# Side-chain edits in a nanobody designed against bacterial RidA

The target was the bacterial enamine deaminase RidA. The nanobody (VHH) was modelled against a mostly helical surface and its adjoining loops. All structures and effects on binding described here were inferred by computation, and none was observed in an experiment.

Target sequence: MQTCFTPEAPAPAGHYSQAIVANGFVFVAGQLPFVPGQGRNPPQGATAQTRQVMVNVEQILRAAGSSLERIVNVTVYLTDMGHWPEVNLAYAQVMGEHKPARTVTVSPQLAPGCLLEVQVTALA

Starting binder sequence: QVQLVESGGGLVQPGGSLRLSCAASGFNFDSHRMNWVRQPPGKGLEWVSAISGVLGLTYYADSVEGRFTIIRDNDKKMVYLQMTSLKTEDTAVYYCARVRGLGRLRGLDGVVPEGQGTQVTVSS

Folding the sequences together gives this model.
């Protein structure tokens, strides 16, 4: 079991790792749309936030020797389902033809200003 | 029909610059990670650089980092490789390639050239 860290994604803000590599999988901690080095200030709007979350996911997967194409499971947490059309469009643009297993659900409270959080599992 | 057409190669002195172009068609270019790979004389393929699709994140082999820049233009379906500070060991046929299957972000995994390539020769 290996922990992963990259300064190209937000540092953990608590008792967790950015990702754990174990048994041929990469387990990526839930990613919020923060930009490394810019504090806890997400971009404005659901499209920009979705893209930033996926940047953070890609950087962590790269550090673990993986890629977006190797994602097998995605959970999307939204503060409100009203964000879903815009989030889903941006997500689909990023993922292209890659269609991992996916769950979408509501979590009414995320870090202030954040409209979504994304947790992924990928092949190592 | 997937087509990747490389151009812009030539003969250049050490320390010189070249910009390679790759015109893409026949697939969803905007969502695909694109790569430059090269084949030096008498050797196998070497991975050079990659750029993610919509997110536009860039990655480089250690031997070219700081000297080469990969650029994409999704509107024109083009990938470029701006090469500077060229060395004799950069002499190779250069190919652009998309990732097929579950390829990792660095290296040749899932990366298959589909075009004719463009010759770069760095010589005094």
């Amino acid at each position: 079991m290996q922990t992963c860290f990259t300064p190209e994604a937000p540092a953990p803000a608590g008792h967790y790792s950015q990702a754990i590599v174990a048994n041929g999988f990469v387990f990526v901690a839930g990613q919020l749309p923060f930009v490394p080095g810019q504090g806890r200030n997400p971009p404005q709007g659901a499209t920009a936030q979705t893209r930033q979350v996926m940047v953070n996911v890609e950087q962590i997967l790269r550090a673990a020797g993986s890629s977006l194409e190797r994602i097998v499971n995605v959970t999307v947490y939204l503060t409100d389902m009203g964000h879903w059309p815009e989030v889903n469009l941006a997500y689909a643009q990023v993922m292209g033809e890659h269609k991992p297993a996916r769950t979408v659900t509501v979590s009414p409270q995320l870090a202030p200003g954040c409209l979504l959080e994304v947790q992924v599992t990928a092949l190592a | 029909q997937v087509q990747l057409v490389e151009s812009g190669g030539g003969l250049v002195q050490p320390g010189g610059s070249l910009r390679l172009s790759c015109a893409a068609s026949g697939f969803n270019f905007d969502s695909h990670r694109m790569n430059w790979v090269r084949q030096p004389p008498g050797k196998g393929l070497e991975w050079v650089s990659a750029i993610s699709g919509v997110l536009g994140l860039t990655y480089y082999a250690d031997s070219v980092e700081g000297r080469f820049t990969i650029i994409r233009d999704n509107d024109k379906k083009m990938v470029y490789l701006q090469m500077t500070s060229l060395k004799t060991e950069d002499t190779a046929v250069y190919y652009c390639a998309r990732v097929r299957g579950l390829g990792r972000l660095r290296g040749l995994d899932g990366v298959v050239p589909e075009g004719q390539g463009t010759q770069v020769t760095v010589s005094s």

Numbering is sequential along each chain and follows no antibody scheme. At the start, the binder's CDR2 lay against target residues between Arg51 and Arg62, together with Gln93 and Val94, while CDR1 reached target Glu69. A second binder segment, Leu102 to Arg106, lay around the target loop from Gly65 to Ser67. Each design was compared with the parent sequence, meaning the best one up to that point.

## Design 1: p.Val54Asn

The edit p.Val54Asn lowered predicted affinity. In CDR2, binder Val54 had rested against target Gln93 and Val94, whereas the asparagine variant could not be placed reliably. A polar amide was probably a poorer partner for the target's valine.

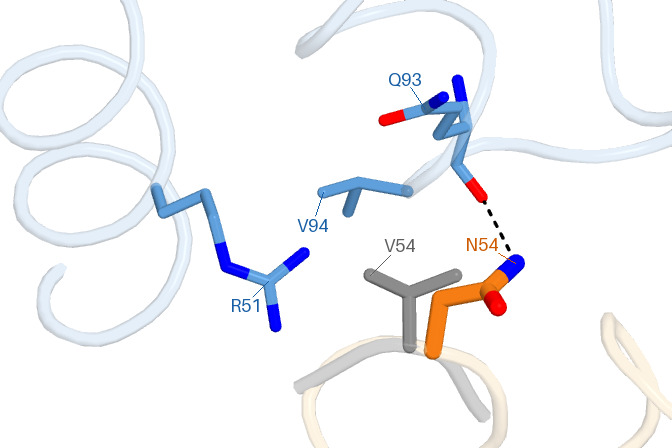
The p.Val54Asn edit beside target Arg51, Gln93 and Val94, with the old side chain gray, the new one orange and target residues blue. The close-ups each come from a single predicted structure, whose polar contacts are dashed; the text counts only contacts that most of the models share.

## Design 2: p.Arg104Met

Predicted affinity was much lower with p.Arg104Met. Binder Arg104 had hydrogen-bonded to the backbone of target Gly65 and Ala124 and lain against target Arg70, despite their like charges. The variant had no dependable modelled position, but methionine's inability to donate those bonds offered a plausible explanation.

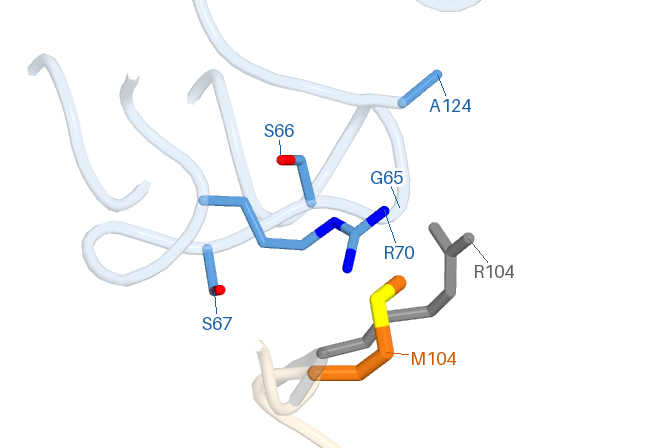
The p.Arg104Met edit with target Gly65, Ser66, Ser67, Arg70 and Ala124.

## Design 3: p.Leu55Arg

With p.Leu55Arg, predicted affinity fell sharply. Binder Leu55 in CDR2 had nestled among target Arg51, Met54, Val55, Glu58 and Val94. Placement of the variant was uncertain; a long, charged side chain probably suited the nonpolar centre of this patch poorly.

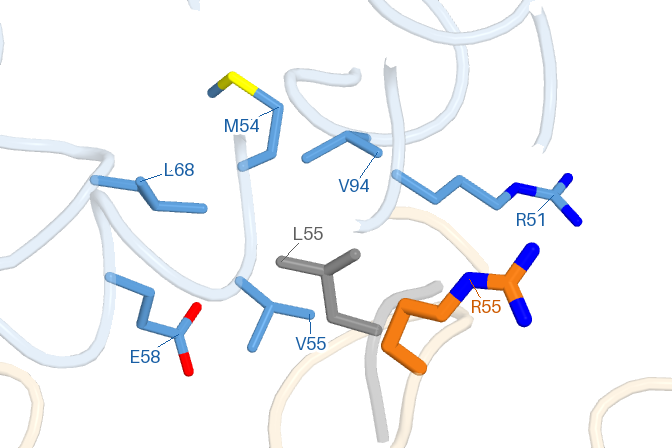
The p.Leu55Arg variant laid onto the parent's pose, with target Arg51, Met54, Val55, Glu58, Leu68 and Val94.

## Design 4: p.Leu55Asp

The edit p.Leu55Asp also gave much lower predicted affinity. No reliable arrangement emerged to replace leucine's contacts. Since both charges fared badly, the likely requirement was hydrophobic contact with target Met54, Val55 and Val94.

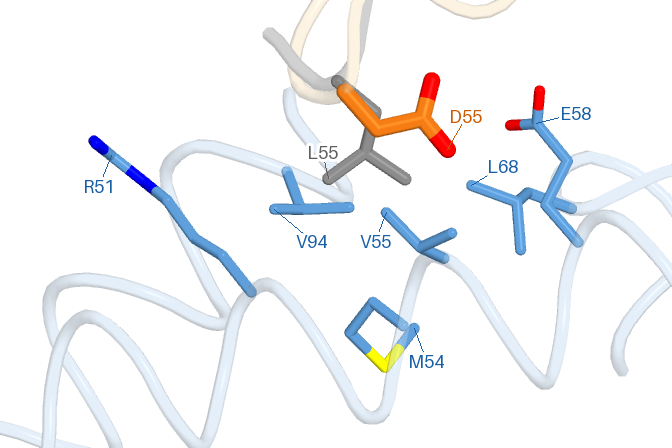
The p.Leu55Asp variant laid onto the parent's pose, with target Arg51, Met54, Val55, Glu58, Leu68 and Val94.

## Design 5: p.Leu57Ile

Predicted affinity was lower after p.Leu57Ile. Binder Leu57, also in CDR2, had lain along target Val55, Glu58 and Gln59, and the variant's contacts could not be assigned with confidence. Isoleucine is similarly hydrophobic but branches nearer the backbone, which may have spoiled the fit against the helix.

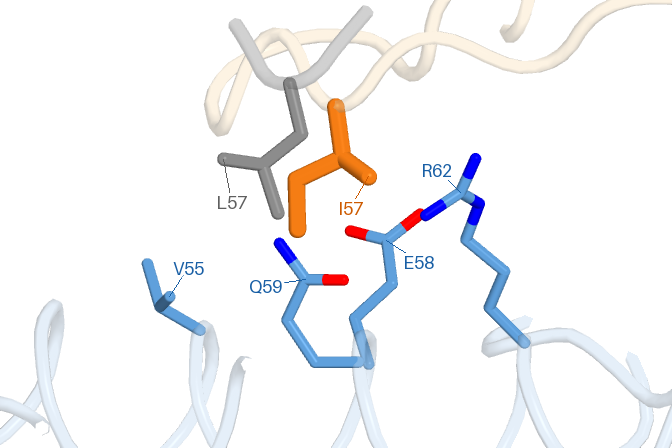
The p.Leu57Ile edit with target Val55, Glu58, Gln59 and Arg62.

## Design 6: p.Leu105Ala

The edit p.Leu105Ala raised predicted affinity and was carried forward, replacing the start as the parent sequence. Binder Leu105 had touched target Glu58, Arg62 and Ser67. Alanine kept the Arg62 contact and gained a hydrogen bond between its own backbone and that of target Ser66, while binder Leu55 lost contact with target Glu58. The smaller side chain may have let the two backbones approach each other.

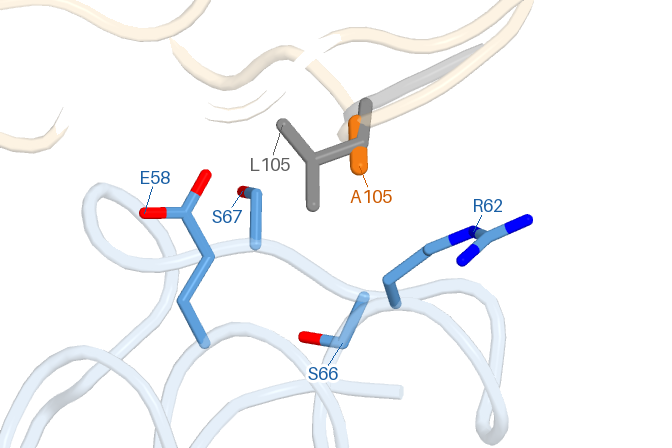
The p.Leu105Ala edit with target Glu58, Arg62, Ser66 and Ser67.

## Design 7: p.Asp109Glu

Predicted affinity was higher with p.Asp109Glu, which joined p.Leu105Ala in the parent sequence. Binder Asp109, just beyond the second contact segment, had made no persistent contact with the target. Glutamate formed a salt bridge with target Arg70. Its extra methylene group probably supplied the reach that the same charge had lacked on aspartate.

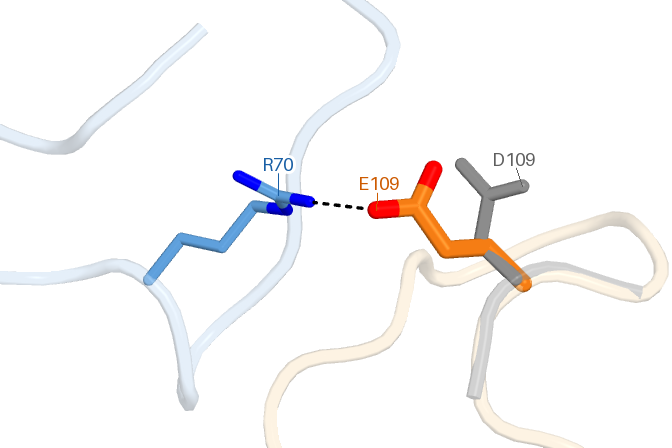
The p.Asp109Glu edit with target Arg70.

## Design 8: p.Arg106Gln

The edit p.Arg106Gln left predicted affinity essentially unchanged and was not retained. Binder Arg106 had leaned on target Arg62, which glutamine only grazed. That contact may have contributed little, or its weakening may have been offset by removing a positive charge near another.

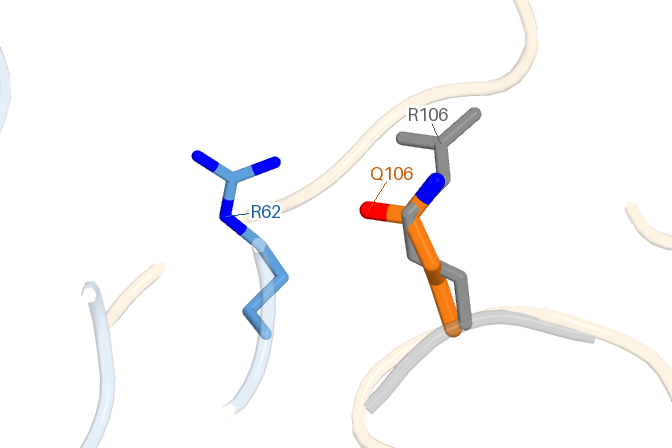
The p.Arg106Gln edit with target Arg62.

## Design 9: p.Gly103Phe

A large drop in predicted affinity followed p.Gly103Phe. The backbone of binder Gly103 had hydrogen-bonded to target Ser67, and the variant yielded no trustworthy arrangement. An aromatic ring may have crowded this segment or disfavored a backbone shape accessible to glycine.

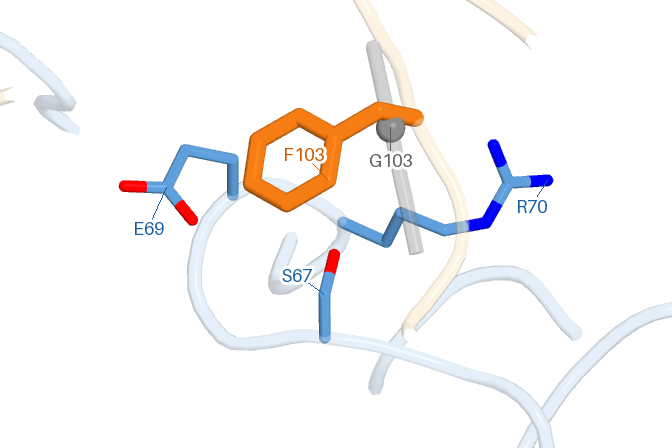
The p.Gly103Phe edit with target Ser67, Glu69 and Arg70.

## Design 10: p.Arg104Leu

With p.Arg104Leu, predicted affinity was far lower. Leucine still touched target Arg70 but lacked arginine's hydrogen bond to the target Gly65 backbone. Binder Ala105 also lost its bond to target Ser66, and both Ala105 and Arg106 parted from target Arg62. Any relief of charge repulsion was apparently outweighed by these losses.

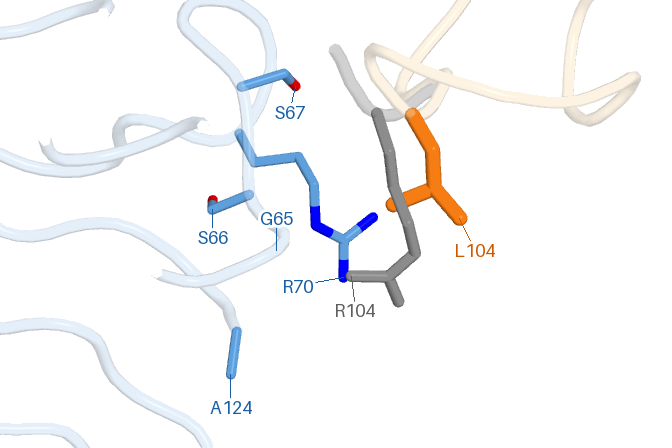
The p.Arg104Leu edit with target Gly65, Ser66, Ser67, Arg70 and Ala124.

## Design 11: p.Leu55Ile

The edit p.Leu55Ile lowered predicted affinity greatly. Isoleucine retained contact with target Met54, Val55 and Val94 and exchanged Arg51 for Glu58. Elsewhere, binder Leu57 lost target Val55, and binder Ala105 lost target Arg62 and Ser66. New hydrogen bonds, from the binder Thr58 backbone to target Arg62 and from binder Arg104 to the target Ala124 backbone, did not compensate. The altered branching may have shifted how the whole binder sat.

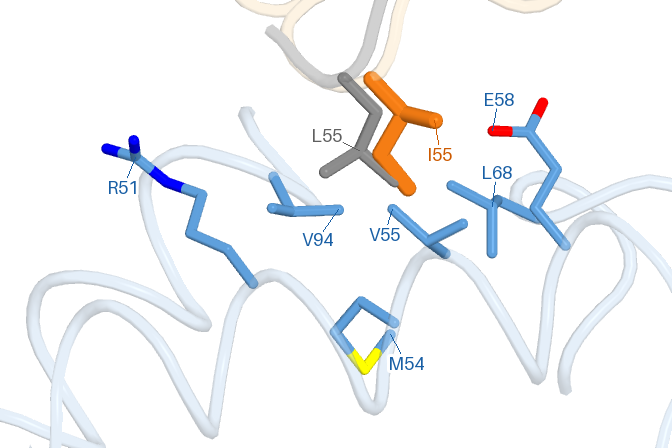
The p.Leu55Ile edit with target Arg51, Met54, Val55, Glu58, Leu68 and Val94.

## Design 12: p.Gly103Lys

Predicted affinity fell steeply with p.Gly103Lys. The backbone bond to target Ser67 survived, and binder Thr58, Leu102 and Arg104 gained hydrogen bonds to target Arg62, Arg70 and Ala124, respectively. However, binder Ala105 lost its bond to target Ser66, and neither it nor Arg106 still touched target Arg62. Adding a side chain here probably distorted the neighboring backbone.

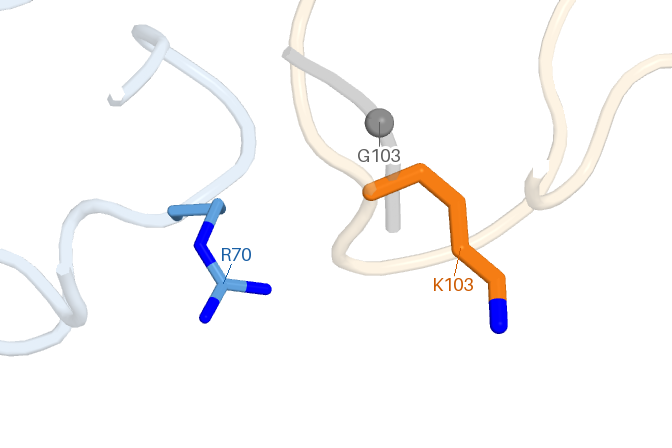
The p.Gly103Lys edit with target Arg70.

## Design 13: p.Leu55Gly

The p.Leu55Gly design had much lower predicted affinity than the parent sequence. It lacked the side chain that had touched target Arg51, Met54, Val55 and Val94, and its position on the target was unresolved. Glycine presumably left the hydrophobic patch uncovered and may have loosened CDR2.

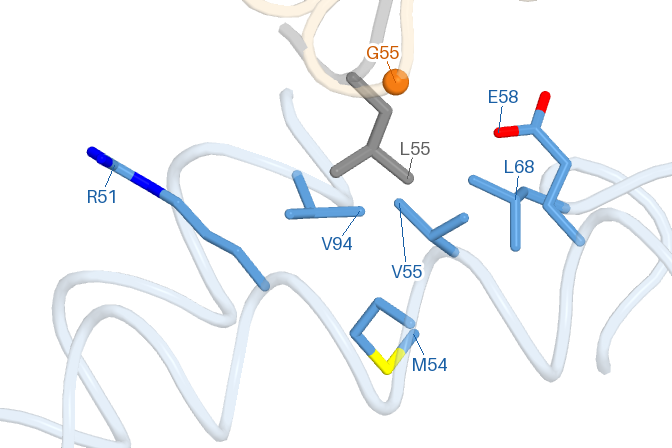
The p.Leu55Gly edit with target Arg51, Met54, Val55, Glu58, Leu68 and Val94.

## Design 14: p.Arg33Tyr

After p.Arg33Tyr, predicted affinity was far lower. Binder Arg33 in CDR1 had formed a salt bridge with target Glu69. Tyrosine instead touched target Ser67 and Glu69 and hydrogen-bonded to Glu58 and the Leu68 backbone. Binder Thr58 and Arg104 gained hydrogen bonds, while binder Leu55, Leu57 and Ala105 lost contact with target Arg51, Val55 and Arg62, respectively. The new interactions seemed a poor exchange for the charge pair and the original packing.

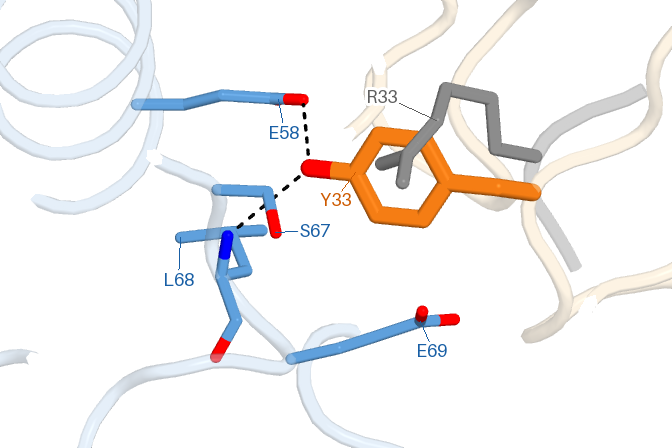
The p.Arg33Tyr edit with target Glu58, Ser67, Leu68 and Glu69.

## Design 15: p.Leu55Val

The edit p.Leu55Val sharply reduced predicted affinity. The new valine reached target Val55 and Val94 but not Arg51 or Met54. Binder Val54 lost target Val94, and binder Arg106 stayed near the like-charged target Arg62 without resting on it, although binder Arg104 regained its bond to target Ala124. Valine appeared too short to span the patch.

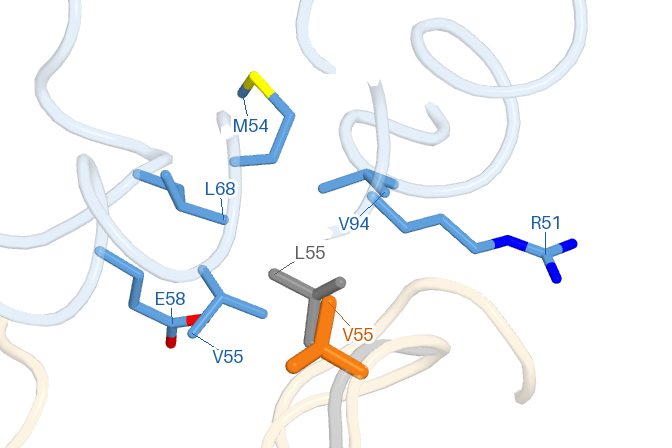
The p.Leu55Val edit with target Arg51, Met54, Val55, Glu58, Leu68 and Val94.

## Design 16: p.Gly103Ala

Lower predicted affinity resulted from p.Gly103Ala. Alanine preserved the backbone bond to target Ser67; binder Leu102 gained contact with target Leu123, and binder Arg106 lost target Arg62. These changes did not clearly explain the result. The penalty was milder than with phenylalanine or lysine, consistent with a position that favored minimal bulk or glycine's backbone freedom.

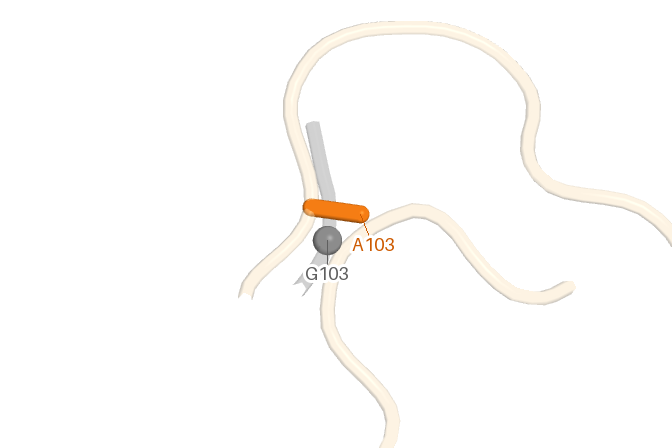
The p.Gly103Ala edit, with no target residue near enough to be drawn.

## Design 17: p.Arg104Thr

Predicted affinity was much lower with p.Arg104Thr. Threonine kept contact with target Arg70 but made no bond to target Gly65. Target Arg62 lost its contact with binder Arg106 and gained a bond to the binder Thr58 backbone. Together with methionine and leucine, this suggested that position 104 needed both length and hydrogen-bond donors.

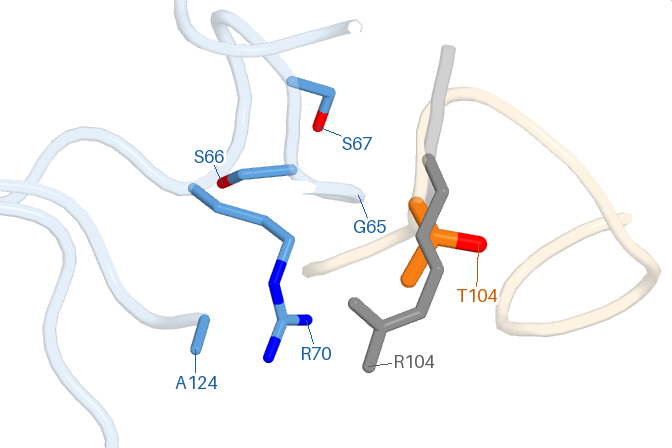
The p.Arg104Thr edit with target Gly65, Ser66, Ser67, Arg70 and Ala124.

## Final sequence: p.Leu105Ala/p.Asp109Glu

The best overall was design 7, carrying p.Leu105Ala/p.Asp109Glu. Its predicted affinity was much higher than that of the start, and its interface was modelled with moderate confidence.

Final binder sequence: QVQLVESGGGLVQPGGSLRLSCAASGFNFDSHRMNWVRQPPGKGLEWVSAISGVLGLTYYADSVEGRFTIIRDNDKKMVYLQMTSLKTEDTAVYYCARVRGLGRARGLEGVVPEGQGTQVTVSS

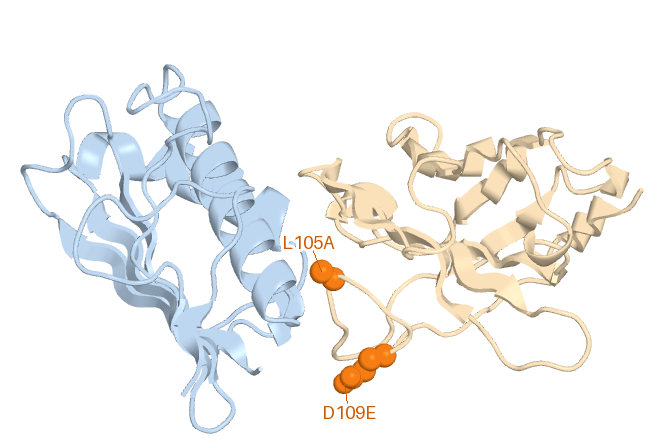
The whole final complex, with the target pale blue, the binder pale orange and the side chains from p.Leu105Ala/p.Asp109Glu as orange spheres.

## What the predictions favored against RidA

In CDR2, the predictions favored hydrophobic side chains of a particular shape: Leu55 on the patch formed by target Met54, Val55 and Val94, flanked by binder Val54 and Leu57. Binder Ser52 and Tyr59 hydrogen-bonded to target Glu58 but were never varied.

Along the target loop from Gly65 to Ser67, they favored hydrogen bonds involving the backbone, supported by glycine at binder position 103, the long donor arginine at 104 and a small alanine at 105. Two salt bridges completed the interface, binder Arg33 with target Glu69 and binder Glu109 with target Arg70. Binder position 106 tolerated glutamine.

The predictions argued against charge, shortening or altered branching at binder position 55, asparagine at 54, isoleucine at 57, added bulk at 103, and shorter or nonpolar residues at 104. They also disfavored trading the Arg33 salt bridge for tyrosine's broader contacts.